# Mutating a minibinder against UPF0102 protein CAAU_1667

The target was the bacterial UPF0102 protein CAAU_1667.

Target sequence: MFNKKKLGYLGEEIASRYLINKGYLIIQKNFRTKFGEIDIIARDGRYLVFVEVKLRKSLNLGYPREAVDYYKQQRIRNLANLYLAKKRIKDAFIRFDVVEIMLDENENVKSIYLIQNAFE

Starting binder: EEIDLANMSEEQFERLFGGGFNDSREELERLIALARRFAEEADSPEARRFFEMLVRALERRLA

A model of the two together, with the target as the first chain:
Amino acid sequence: MFNKKKLGYLGEEIASRYLINKGYLIIQKNFRTKFGEIDIIARDGRYLVFVEVKLRKSLNLGYPREAVDYYKQQRIRNLANLYLAKKRIKDAFIRFDVVEIMLDENENVKSIYLIQNAFE
Amino acid sequence: EEIDLANMSEEQFERLFGGGFNDSREELERLIALARRFAEEADSPEARRFFEMLVRALERRLA
Repeated sequence: MFNKKKLGYLGEEIASRYLINKGYLIIQKNFRTKFGEIDIIARDGRYLVFVEVKLRKSLNLGYPREAVDYYKQQRIRNLANLYLAKKRIKDAFIRFDVVEIMLDENENVKSIYLIQNAFE
Repeated sequence: EEIDLANMSEEQFERLFGGGFNDSREELERLIALARRFAEEADSPEARRFFEMLVRALERRLA
């Protein structure tokens, strides 16, 4: 359903605003290549942070945290390396974060959660 | 920490989501239109209020 794609687009805006309030400096949204996309690139202190924004449905027993799967992690790592090469960045501390936006069963926004250092 | 979006006051919204960054006017107008649509289609008053607050925050960046 196309509303889910459009909510994803707003989700990136919601996440960006939340990260700014957490002290991140947003460098770029939607770094796109023919090999894929990174949702948000930011600085958090000394870290250059690559952020994935996920929309998730909550469950009655709480919300299970679905990890970014192995293939998605590898793609994000490869895209981060492309970004570093493109920007000629040689000495950076790299971090991968996830922002989860939880939806209820009717796809209404429910909560937001930041997972710093979600994978390496 | 997990932040509850469904019962957020306007003061809490401004504290947590009030800032922004350099979007083009065209992108802001697109985001505003989209946020308005989600507010209109929301199934609950809480979700509607959240998107209405987002619309107001985005509109302030056009001013």

None of these binders was made or assayed; all structures and outcomes are predictions.

## The N-terminal segment and helical face

The first mutant combined I to L at position 3, A to N at position 47 and L to A at position 62, and it ranked lower than the starting design. Leucine 3, like isoleucine, lay against target Y18 and I112 and kept the backbone hydrogen bond to I112. In helix 3, asparagine 47 stayed beside target N108 and added hydrogen bonds to the backbone of E107 and V109, while position 62 remained off the interface. Binder L5 lost its packing against target K110, and binder F17 against target I112. Those losses may have outweighed the new bonds.

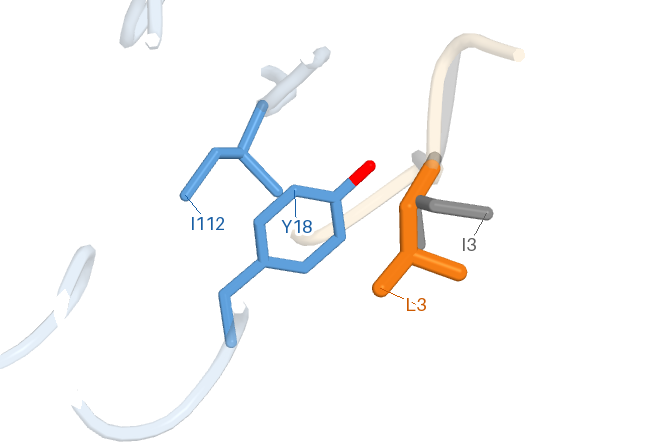
I to L at position 3 beside target Y18 and I112, with the old side chain gray, the new one orange and target residues blue. These views use one predicted model apiece and draw its polar contacts as dashes; a bond that most other predictions lack is treated as absent in the text.

F to P at position 21, L to F at position 34 and F to V at position 38 together ranked far lower. Binder F21 had reached from a loop to target I26 and K29. In helix 2, L34 had rested against target K6 and Y9, and F38 against target K6, L7 and L10. The mutant could not be placed reliably, so its contacts were unknown. Removing the rings at 21 and 38 plausibly cost buried surface, but no mutation was isolated.

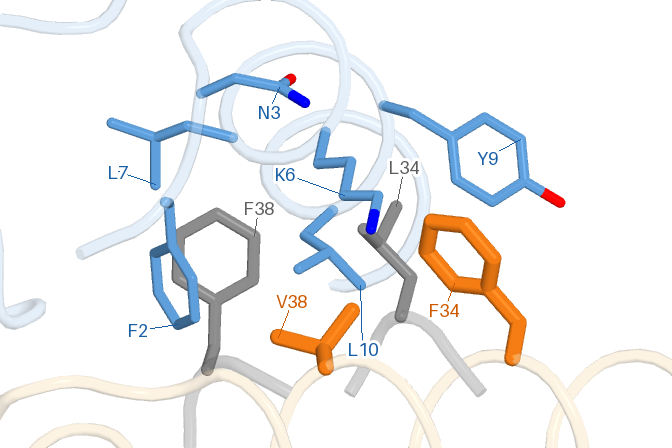
F to V at position 38 and L to F at position 34, with target F2, K6, L7, Y9 and L10.

## The loops and helix 1

With G to R at position 19, the design ranked higher. The loop glycine had made a backbone hydrogen bond to target R17, whereas arginine only grazed R17 and I20. Elsewhere, binder D23 switched its salt bridge from target K29 to R17, and binder S44 gained a hydrogen bond to target N108. The benefit may therefore have been indirect, through the way the loop settled. This mutant became the best design so far.

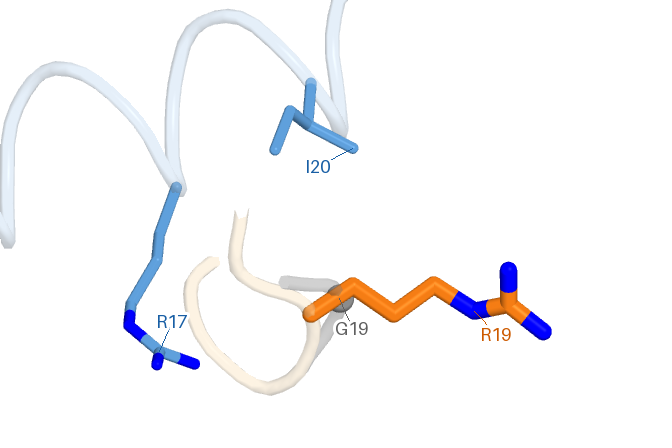
G to R at position 19, near target R17 and I20.

Adding E to P at position 2, A to S at position 42 and D to T at position 43 gave a mutant that ranked higher again. Proline 2 kept glutamate's contact with target Y113 but gave up the hydrogen bond and packing with S111. Loop positions 42 and 43, which had no persistent partners in the preceding design, now brushed target F2 and M1, respectively. Proline restricts the backbone and may have steadied the N-terminal segment, though the contacts did not explain the gain. All three mutations were carried forward alongside R19.

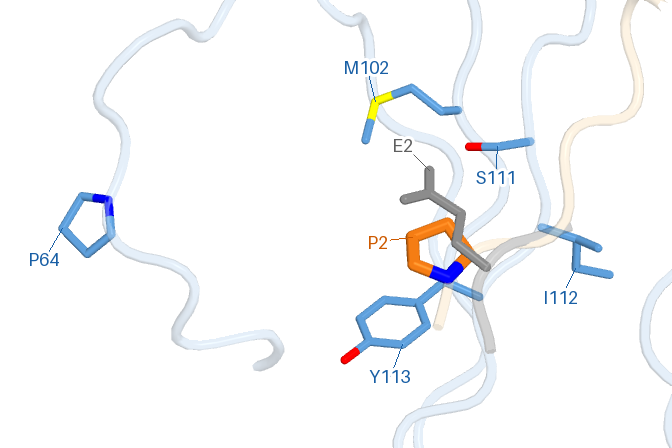
E to P at position 2, with target S111, I112 and Y113 among the residues shown.

L to V at position 16 ranked far lower than the best design so far. This helix 1 leucine had leaned on target Y18; valine met N21 instead, and binder E41 lost contact with target F2. Valine is shorter and less favorable in helices, so lost reach or a less stable helix could have been responsible.

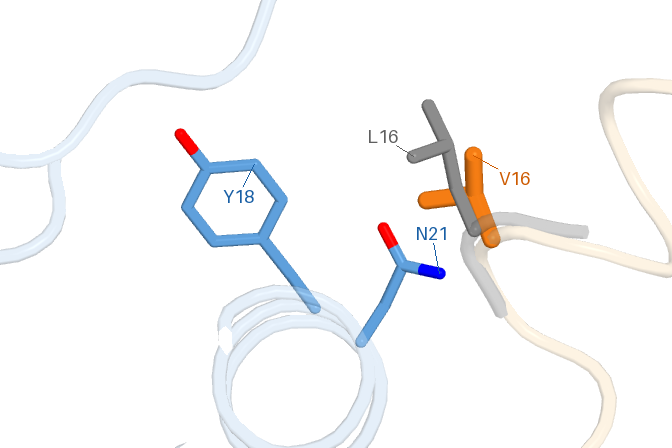
L to V at position 16, beside target Y18 and N21.

## Around target E13, R17 and K29

The ranking was essentially unchanged by F to N at position 21, D to Q at position 23 and R to E at position 61. Position 21 traded contacts with target I26, I27 and K29 for I20. Aspartate 23 had paired with target R17 while sitting near the like-charged E13; neutral glutamine hydrogen-bonded to target E13 and K29. Glutamate 61 formed a salt bridge to target R17, where arginine had made no lasting contact. Gains and losses may have cancelled, and the mutations were not kept.

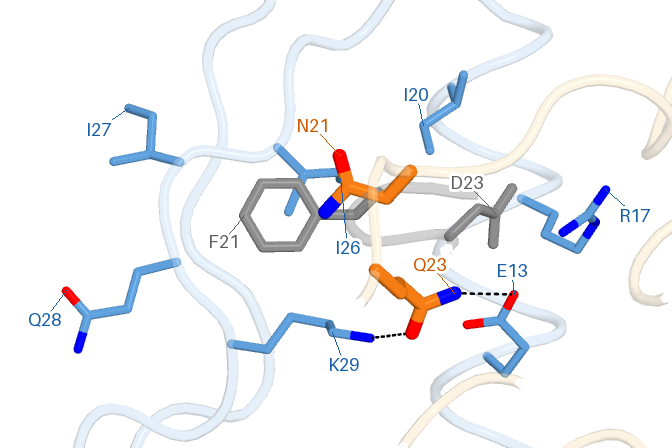
F to N at position 21 and D to Q at position 23, with target E13, R17, I20, I26, I27 and K29.

Alone, R to E at position 61 also ranked about level and was not retained. The helix 3 glutamate again paired with target R17, but binder D23 lost its own bridge to that residue. The new interaction apparently just replaced an existing one.

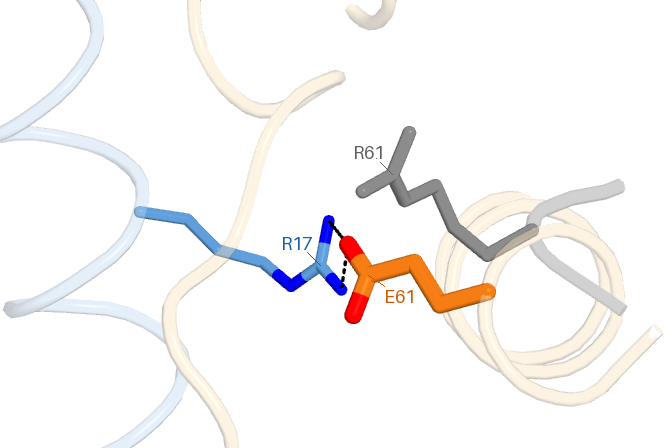
R to E at position 61, with target R17.

## The loop between helices 2 and 3

T to L at position 43 ranked lower. Threonine's light touch on target M1 disappeared, and leucine found no regular partner. Binder E41 also lost target F2, while binder R61 came near the like-charged target R17. A larger nonpolar side chain with nothing to bury against probably suited this loop poorly.

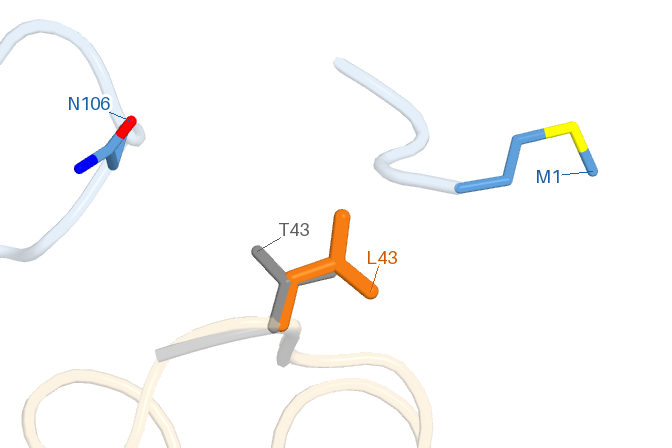
T to L at position 43, with target M1 and N106.

## The target's strand edge and neighboring helix

A mutant carrying P to Q at position 2, L to Q at position 5 and L to H at position 16 ranked far lower. Binder P2 had contacted target Y113, and binder L16 target Y18. Binder L5 had lain along target V109 through I112, with a backbone hydrogen bond to K110. No dependable binding arrangement emerged for the mutant. Making these nonpolar contacts more polar likely undermined the patch, although each mutation's share was unknown.

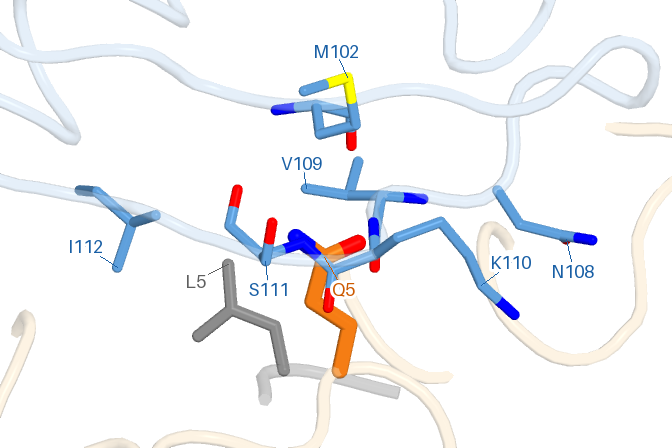
L to Q at position 5, overlaid on the earlier design's pose, with target M102 and N108 through I112.

Changing R to L at position 19 sent the design far lower in rank. Leucine skimmed target R17 and I20 much as arginine had, and also N21, so the direct contacts did not account for the large drop. Binder R61 approached the positive target R17, but binder E27 moved away from the negative target E13. One possibility is that this lightly engaged position favored a side chain that is comfortable in water.

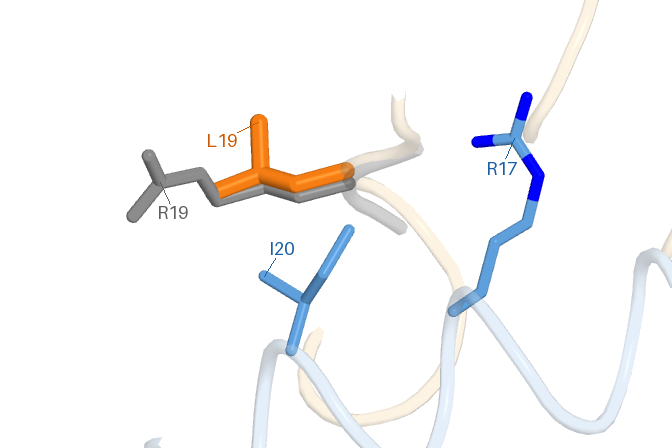
R to L at position 19, near target R17 and I20.

The combination of I to R at position 3, G to I at position 18 and F to Y at position 50 ranked far lower. Binder I3 had covered target Y18 and I112, the G18 backbone had hydrogen-bonded to target R17, and binder F50 had nestled against target I14 and V109. The mutant's placement was too uncertain to read. A charge or hydroxyl in a nonpolar site could have hurt, as could losing glycine's flexibility; these causes were not separated.

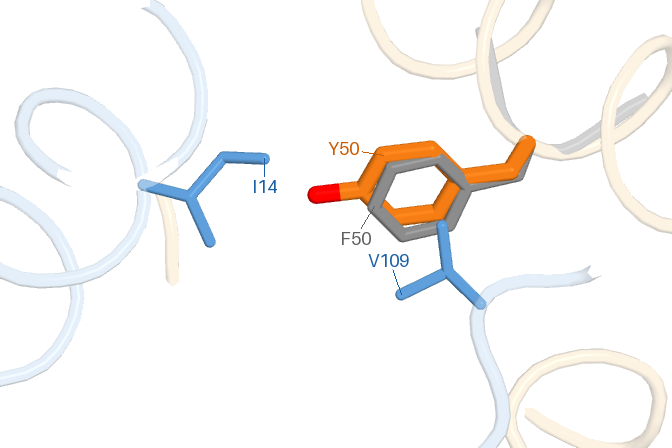
F to Y at position 50, overlaid on the earlier design's pose, with target I14 and V109.

F to I at position 17 ranked far lower on its own. The helix 1 phenylalanine had touched target I14, R17, Y18 and I112, and its backbone had hydrogen-bonded to R17. With isoleucine, no trustworthy complex was predicted. Hydrophobicity alone seemed insufficient: the broad ring probably spanned the target's helix and strand in a way a smaller, branched side chain could not.

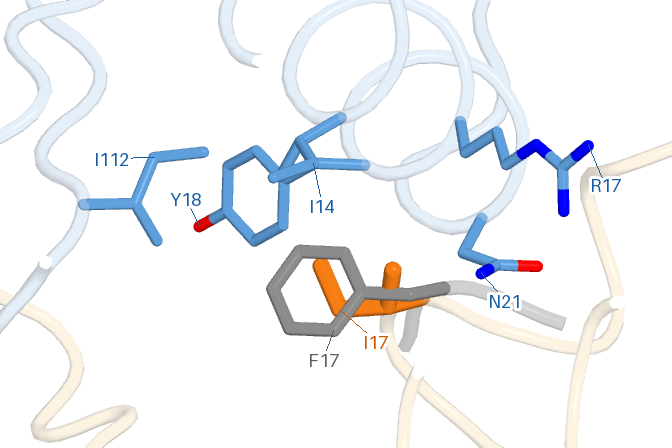
F to I at position 17, among target I14, R17, Y18, N21 and I112.

## Along the target's N-terminal helix

The mutant with L to E at position 58 ranked lower. In helix 3, leucine had only brushed target R17. Glutamate formed a salt bridge there but also pressed against the negative target E13, and binder D23 lost its bridge to R17. The mutation thus seemed to exchange salt bridges while adding repulsion.

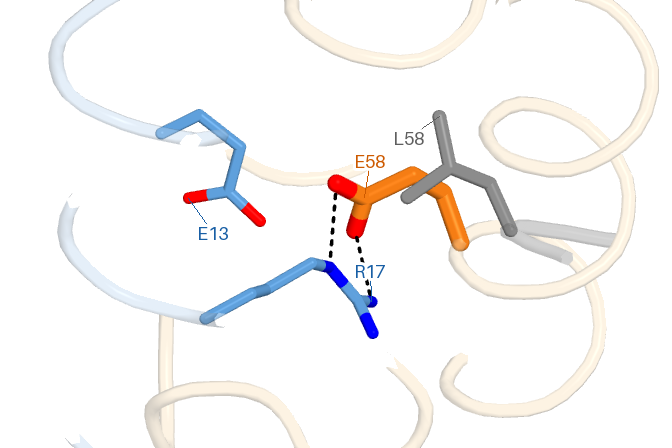
L to E at position 58, beside target E13 and R17.

D to Q at position 23, A to Y at position 35 and S to A at position 42 left the design ranked far lower. Alanine 35 in helix 2 had lightly touched target L10; tyrosine lay against target E13 and hydrogen-bonded to it. Positions 23 and 42 lost their target contacts. The binder shifted, and its I3 backbone now paired with target K110 instead of I112. Tyrosine's bulk may have forced the move, but it was never tried alone.

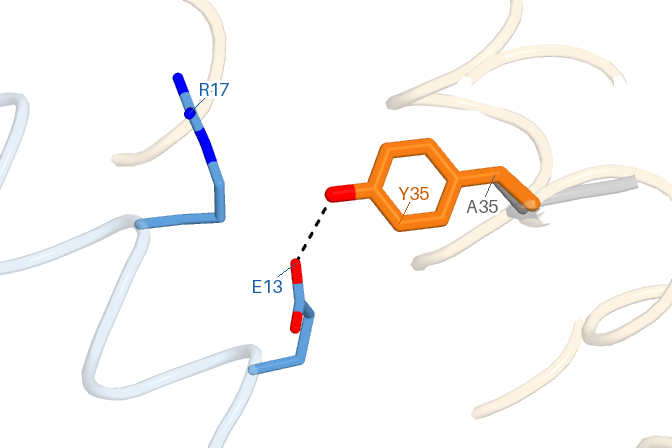
A to Y at position 35, with the old binder overlaid on the new pose, beside target E13 and R17.

R to T at position 15 made little difference to the ranking and was not adopted. Both residues hydrogen-bonded from helix 1 to target N21 through the backbone, which probably explained why the side chain could change.

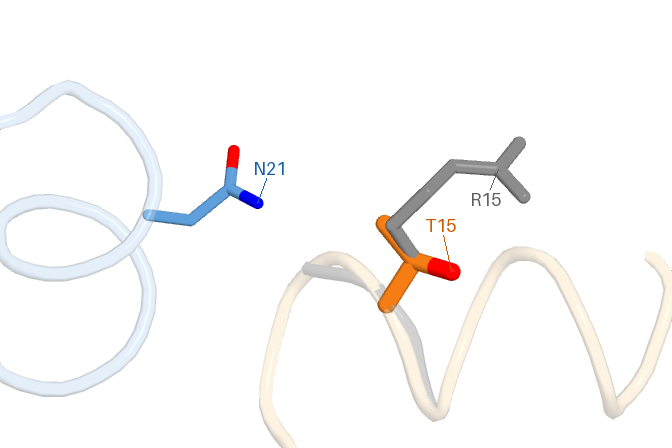
R to T at position 15, with target N21.

With F to Y at position 38, the design ranked lower. Tyrosine preserved the ring's contacts with target F2, K6, L7 and L10, and added hydrogen bonds to the backbone of target N3 and L7. The contacts showed no obvious defect; perhaps those bonds did not repay the cost of stripping water from the hydroxyl.

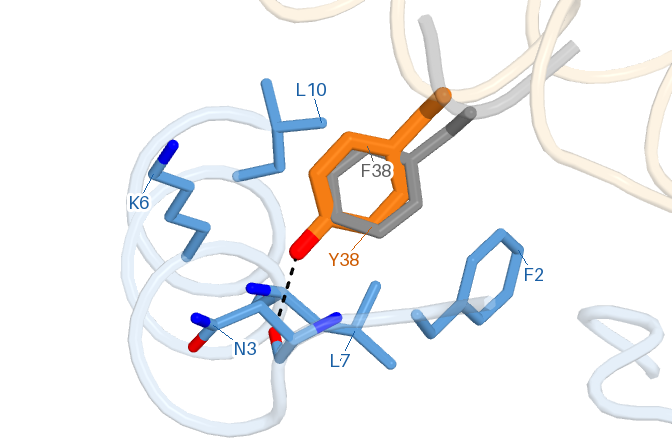
F to Y at position 38, among target F2, N3, K6, L7 and L10.

## The whole interface

The best design overall carried E to P at position 2, G to R at position 19, A to S at position 42 and D to T at position 43. It ranked far higher than the start, and its interface was predicted with confidence.

Final binder: EPIDLANMSEEQFERLFGRGFNDSREELERLIALARRFAEESTSPEARRFFEMLVRALERRLA

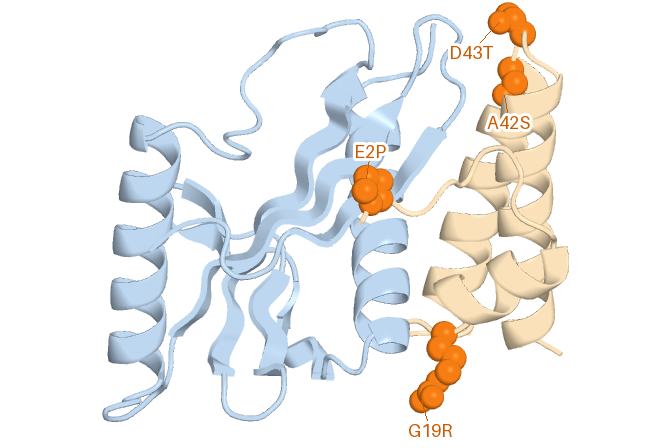
The final complex, with the target pale blue, the binder pale orange and side chains that differ from the start as orange spheres.

The predictions favored a binder that covered the target's N-terminal helix and paired with its strand at K110 to I112. Binder I3 and L5 supplied nonpolar side chains and backbone hydrogen bonds along that strand. Single mutations supported leucine over valine at 16, phenylalanine over isoleucine at 17 and phenylalanine over tyrosine at 38. Binder L31, L34, F50 and F51 completed the nonpolar face, though none was tested alone. In the loops, arginine at 19 and threonine at 43 were preferred to leucine, while proline at 2 and serine at 42 were supported only as part of a group.

The predictions argued against shrinking the nonpolar anchors or making them polar and, less certainly, against bulk at position 35. Extra acidic side chains near target R17 brought no gain when they displaced an existing salt bridge, and glutamate at 58, which also met target E13, was disfavored.